The nanobody covers a patch of helices and loops on the RecA-dependent nuclease (recombination enhancement protein) from Pseudomonadota, where leucine, methionine and tryptophan side chains lie among polar and charged neighbours.

Target: MSKAARNHMDKVAQLPCVICLYKLGVETRPVHVHHDTVPADDFAVAALCPEHHQGSTGVHGLHRRAFKAMWRLTDTDLLAMTNRAIAEGR

Starting binder: QVQLQESGGGLVQAGGSLRLSCAASGSTSSILIMGWYRQAPGKEREFVAAIFKGGSTNYADSVKGRFTISRDNAKNTVYLQMNSLKPEDTAVYYCAVGVYRGTIKLYWGQGTQVTVSS

Modelled complex:
């Protein structure tokens, strides 16, 4: 992993969960750094709390179609939300 | 810390209607999500509908236009009005409540059977 990728992932690890923040209006920490693409790219990562990463309403806890239906979020949306949180100094 | 009481399931003919209720009690001041999921025999649990703090709603495509989720904030109760029911809606329906206490925790009801005969 490059130094730039490590620095990016470390920054993402310090963010609040982007689902909690932008969909629920609350800040939840700490987060997991979720790899959002196949194949994995260390710059294509999203900040997700344990519930939204692997819990019953999360990206790994729901079937992919169910997650999209519940949250109206795609993989691209999660990346955009994470980048927005960085840009906003969250 | 949250207890859920579901009601309203049963047997109904295709084209009919049912209204499910789920009352939340206990530490309810921090509920951010209330919703319904369902599980048919041999299938994975699937999302049906959710209502979020602030009143916004999301539905599975398979129920959109037929089902309506609503919430009575004074009673901490979520409802699912199910119209134009089809045999494929047959499942155990589960109420779920997402509670915020620095993190999000999901609480699940016991489930109520909905059976739609053709």

Numbering is sequential along each chain, not an antibody scheme. Initially, CDR1 and CDR2 cover target L24, V26 and M70–R72, while CDR3 reaches target T28, E51 and T57. All structures and binding effects here are predictions, and nothing is measured. Each mutant is built on and compared with the template, the best design so far.

With T103→D applied, binding to the target is presumably reduced. This CDR3 threonine rests against target T28, which aspartate only grazes, and framework F47 loses target A66. A carboxylate is probably a poor substitute for threonine's methyl-bearing side chain here.

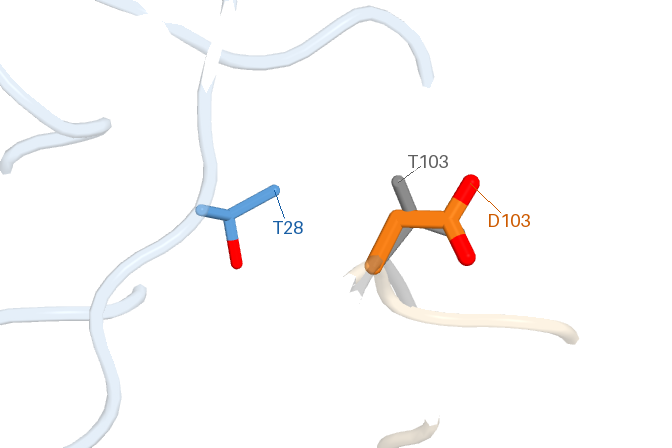
T103→D beside target T28, with the old side chain gray, the new one orange and target residues blue. These views use one predicted model apiece and draw its polar contacts as dashes; a bond that most other predictions lack is treated as absent in the text.

For the L32→I/G102→A mutant, the predicted strength of binding shrinks sharply. In the template, CDR1 L32 lies against target L24 and V26, and CDR3 G102 skims target E27 and T28. The mutant cannot be placed reliably, so contacts do not reveal whether the shifted branch or the added methyl is responsible.

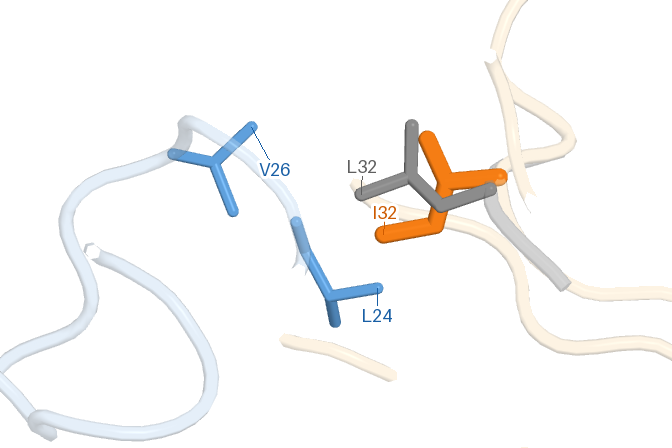
L32→I with target L24 and V26.

Mutant K53→R/S56→E gives a predicted affinity gain. Neither original CDR2 residue holds a steady contact. R53 now hydrogen-bonds to the backbone of target L24, and E56 just reaches target K23, although binder F47 loses target A66. Arginine's extra hydrogen-bond donors and an acid near lysine could each help. The pair enters the template.

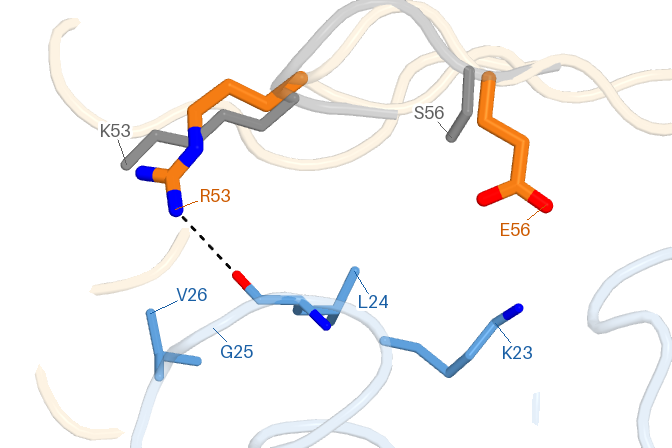
K53→R/S56→E with target K23, L24, G25 and V26.

Following I33→F, the modelled complex shows improved binding. In the template, CDR1 I33 touches target L24 and W71; phenylalanine keeps both and also reaches T57 and M70. The larger ring apparently fills this mostly nonpolar space better. In CDR3, Y100 takes over from T103 against target T28, and I104 leaves target L24. F33 is carried forward.

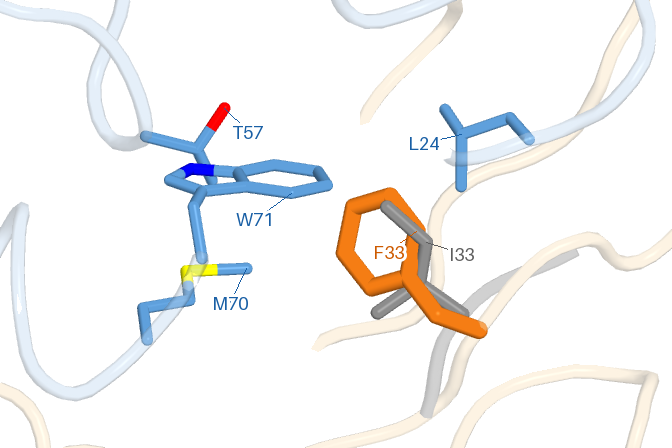
I33→F among target L24, T57, M70 and W71.

With L32→A applied, binding is expected to weaken. Leucine spans target L24 and V26, whereas alanine reaches only L24. Binder I104 regains target L24, but this seemingly does not repay the lost hydrophobic cover.

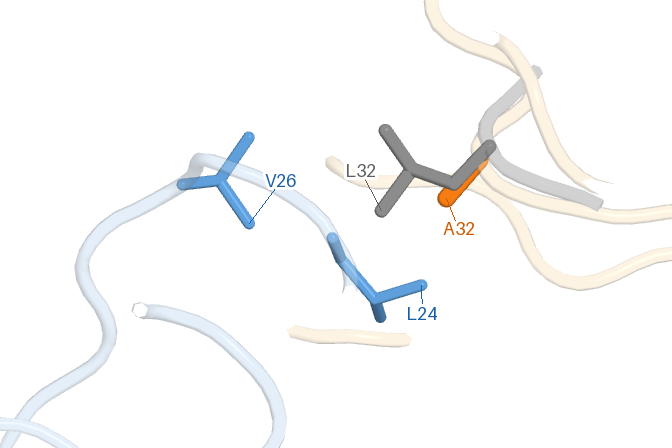
L32→A next to target L24 and V26.

For the F52→W/Y100→H mutant, computed binding strength falls steeply. In CDR2, W52 adds target M70 to the L24 and W71 contacts of phenylalanine, but binder F33 loses those same L24 and W71 contacts, suggesting that the indole crowds it out. In CDR3, H100 keeps target V26 and the hydrogen bond to the E27 backbone, while trading packing against E27 and T28 for a hydrogen bond to T28. Either mutation could carry the cost.

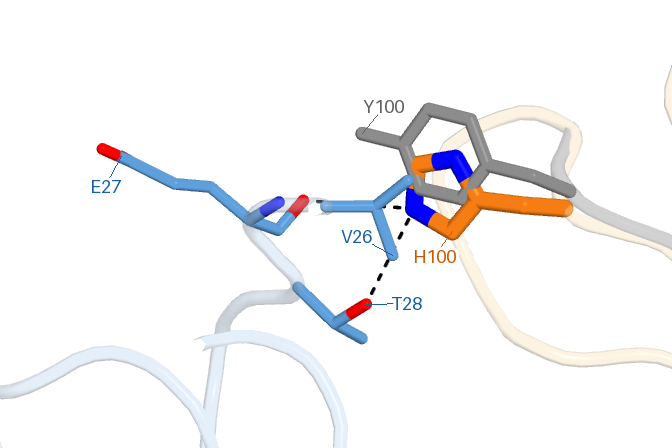
Y100→H with target V26, E27 and T28.

Mutant L32→A/M34→E/F52→L yields a gain in predicted affinity. A32 gives up target V26 and only brushes L24, and CDR1 position 34 has no steady contact before or after. L52 keeps target L24 and W71 and adds K23. Elsewhere, binder A50 meets target M70, R53 meets target V26, and G102 forms a backbone-to-backbone hydrogen bond with target R29, while framework W108 leaves target S56. Since L32→A alone is unfavourable, the benefit likely involves the other mutations, perhaps with the smaller L52 letting the loops settle. All three join the template.

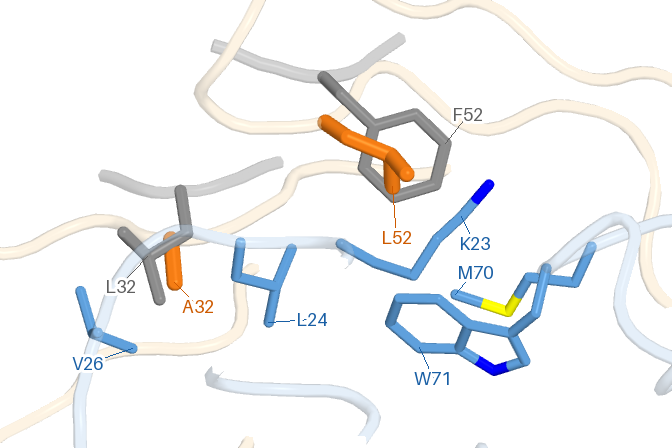
F52→L and L32→A with target K23, L24, V26, M70 and W71.

Following F33→L/N58→G/I104→R, the complex shows severely impaired binding in the prediction, and no dependable pose emerges. The mutations remove the F33 ring, the CDR2 asparagine that hydrogen-bonds to target R72 and the M70 backbone, and the CDR3 isoleucine lying against target C20, T28, C49 and E51. Their separate costs are unknown.

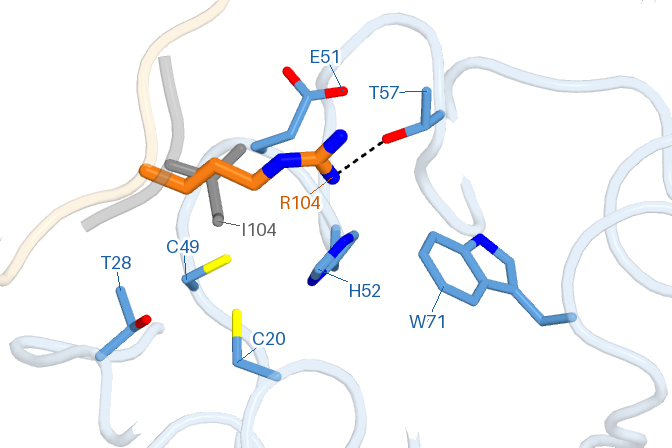
I104→R with target residues including C20, T28, C49 and E51.

With Y100→K applied, binding is presumably maintained. Lysine keeps tyrosine's contact with target V26 and adds T28, while the backbone bond from binder G102 to target R29 disappears. These changes may offset each other, and the ring seems dispensable. The template retains Y100.

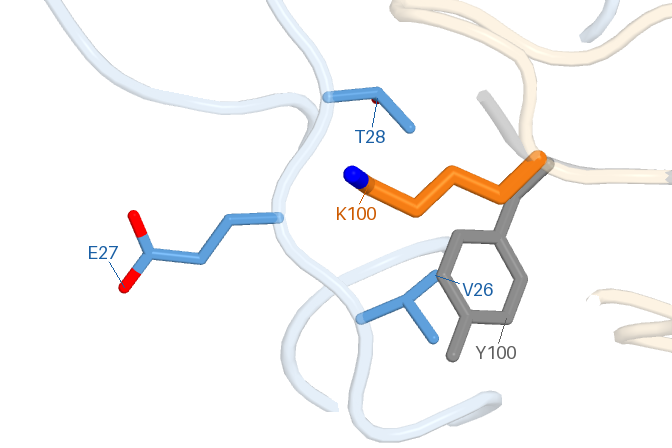
Y100→K beside target V26, E27 and T28.

For the F33→I/L52→N/T103→S mutant, expected binding strength drops greatly. There is no trustworthy pose to inspect. In the template, F33 and L52 both press on target L24 and W71, while T103 only skims the target. Shrinking one hydrophobic residue and making its neighbour polar plausibly undermines that shared packing, though no mutation is isolated.

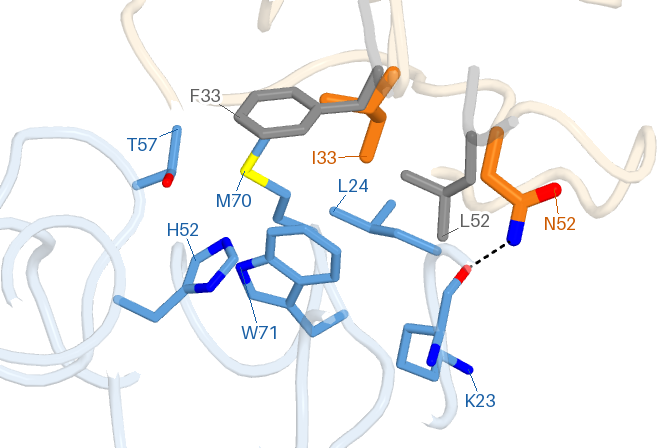
F33→I and L52→N with target residues including K23, L24, M70 and W71.

Mutant N58→H/Y100→T/G102→N brings a predicted affinity loss. H58 preserves the hydrogen bonds to target M70 and R72 and adds packing with W71. T100 still touches target V26, and N102 keeps the backbone bond to target R29. The contacts leave this loss unexplained.

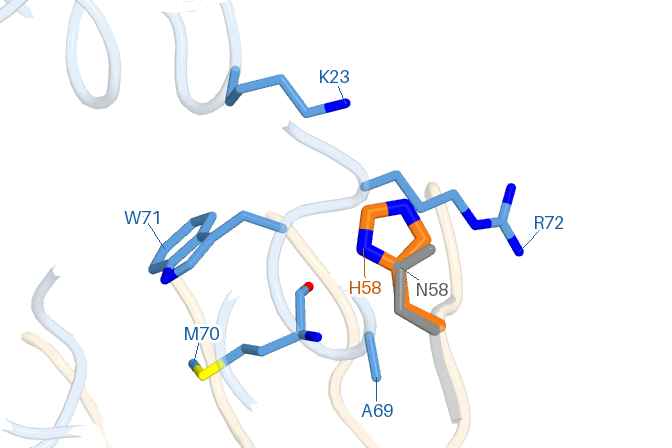
N58→H with target K23, A69, M70, W71 and R72.

Following L106→G, the modelled complex shows impaired binding. This CDR3 leucine lies across target E51 and T57, whereas glycine scarcely reaches E51. Binder W108 recovers target S56, but the missing side chain, and possibly a looser backbone, appear to matter more.

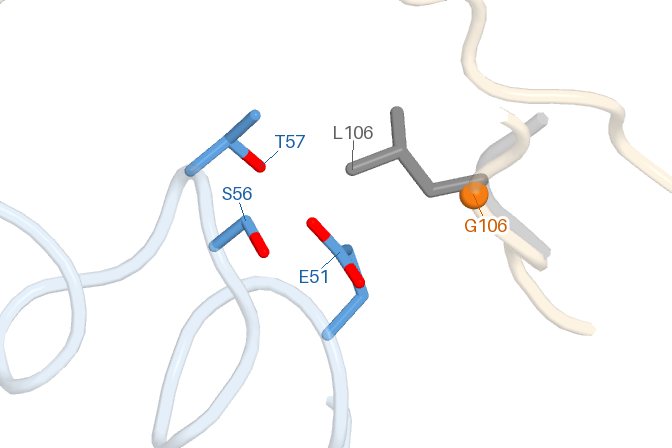
L106→G near target E51, S56 and T57.

With Y59→S/G102→L/I104→Y applied, binding is predicted to decline. CDR2 position 59 grazes target A69 either way. Y104 adds target L24 and H52 to isoleucine's contacts, and binder Y37, R53 and W108 also gain contacts. However, L102 lacks the backbone bond to target R29, F33 loses target L24, and A50 loses target M70. The added bulk may displace interactions worth more than those it creates.

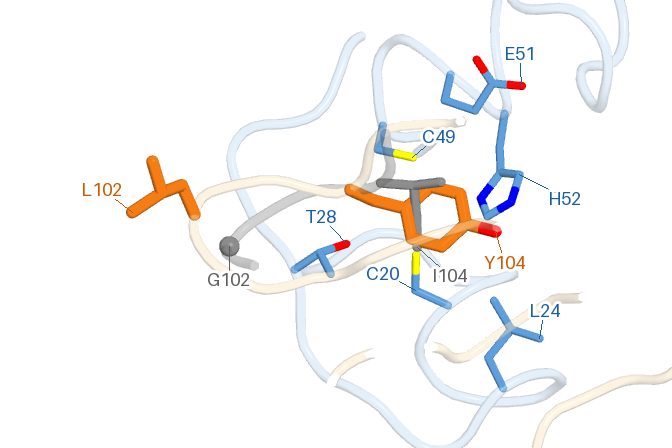
I104→Y and G102→L with target C20, L24, T28, C49, E51 and H52.

For the F33→M/I104→T mutant, modelled binding strength shrinks drastically. M33 holds only target M70, giving up L24, T57 and W71. T104 merely brushes the area around target C20, T28 and E51 where isoleucine sits snugly. Both sites seem underfilled.

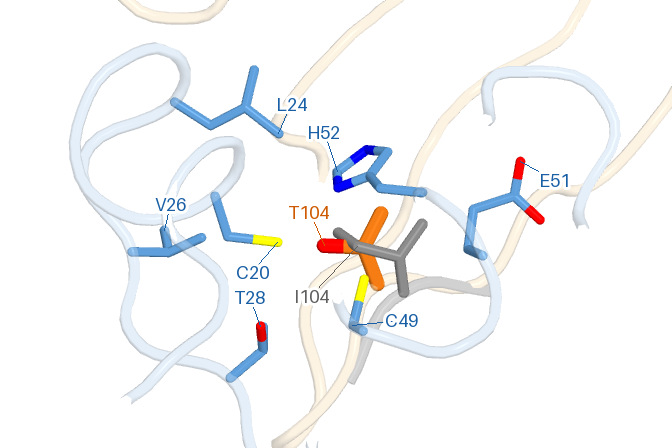
I104→T with target residues including C20, T28, C49 and E51.

Mutant F33→G/N58→K/L106→I shows a large loss of predicted affinity. Its placement is too uncertain to assign contacts. Glycine deletes the ring facing target L24 and W71, lysine would bring positive charge near target R72, and isoleucine changes the shape presented to target E51 and T57. Any of these could contribute.

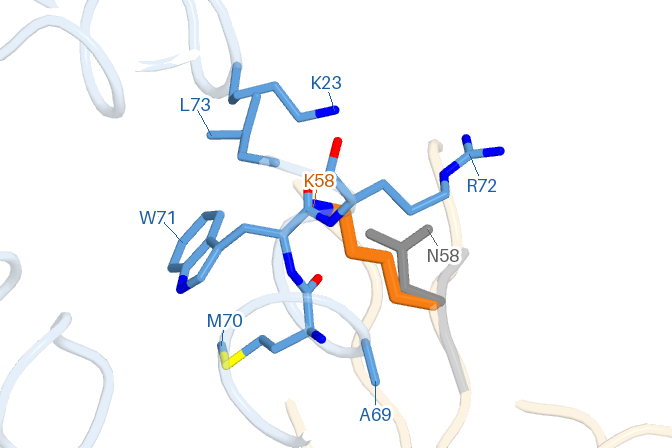
N58→K laid onto the template's pose, with target residues including M70, W71 and R72.

Following L52→Y, the complex shows much weaker computed binding. Tyrosine keeps target W71 and hydrogen-bonds to the M70 backbone, but abandons K23 and L24. Binder R53 also loses target V26 and I104 loses target C49, although W108 regains target S56. The new hydrogen bond appears not to compensate for the packing that the long, polar-tipped ring disrupts.

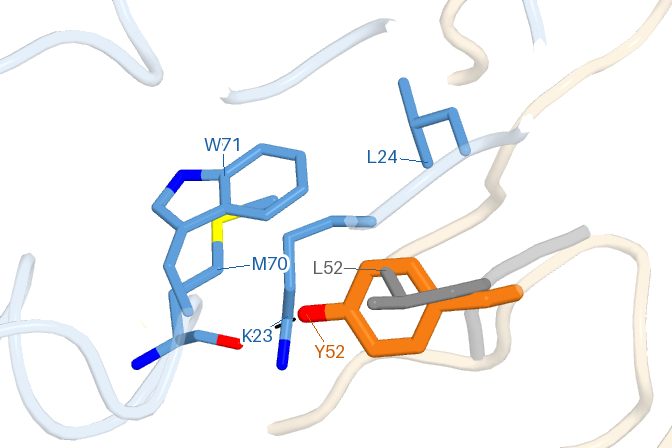
L52→Y with target K23, L24, M70 and W71.

The best design overall is L32→A/I33→F/M34→E/F52→L/K53→R/S56→E. It is predicted to bind far better than the start, with a confidently modelled interface.

Final binder: QVQLQESGGGLVQAGGSLRLSCAASGSTSSIAFEGWYRQAPGKEREFVAAILRGGETNYADSVKGRFTISRDNAKNTVYLQMNSLKPEDTAVYYCAVGVYRGTIKLYWGQGTQVTVSS

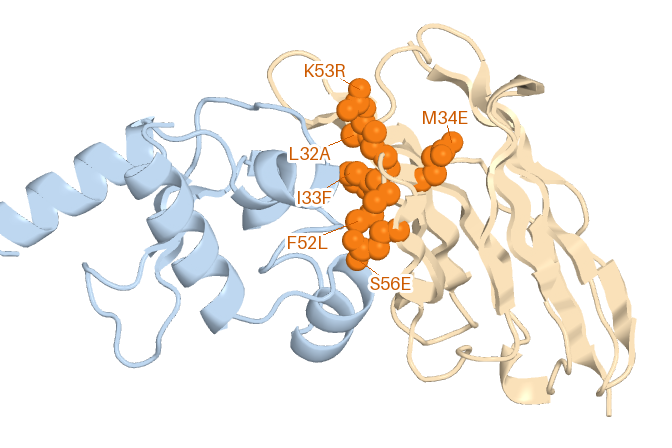
The final complex, with the target pale blue, the binder pale orange and side chains that differ from the start as orange spheres.

Against this target, the predictions favor a closely fitted hydrophobic centre over target L24, M70 and W71: phenylalanine at binder position 33 and leucine at 52, supported by F47 and A50. In CDR3 they favor substantial aliphatic side chains, with I104 against target C20, T28, C49 and E51, and L106 across target E51 and T57.

Around that centre, the preferred design has E56 forming salt bridges with target K23 and R72, N58 hydrogen-bonding to target R72 and the M70 backbone, R53 resting on target V26, and G102 pairing with the backbone of target R29. Binder position 100 accepts lysine as well as tyrosine.

The predictions disfavor tyrosine at binder position 52, aspartate at 103 and glycine at 106. Smaller residues at 33 and replacements at 58, 102 or 104 also fare poorly, though that evidence comes mostly from combined mutations. Extra bulk that pulls F33 away from target L24 looks worth avoiding, even when it adds contacts of its own.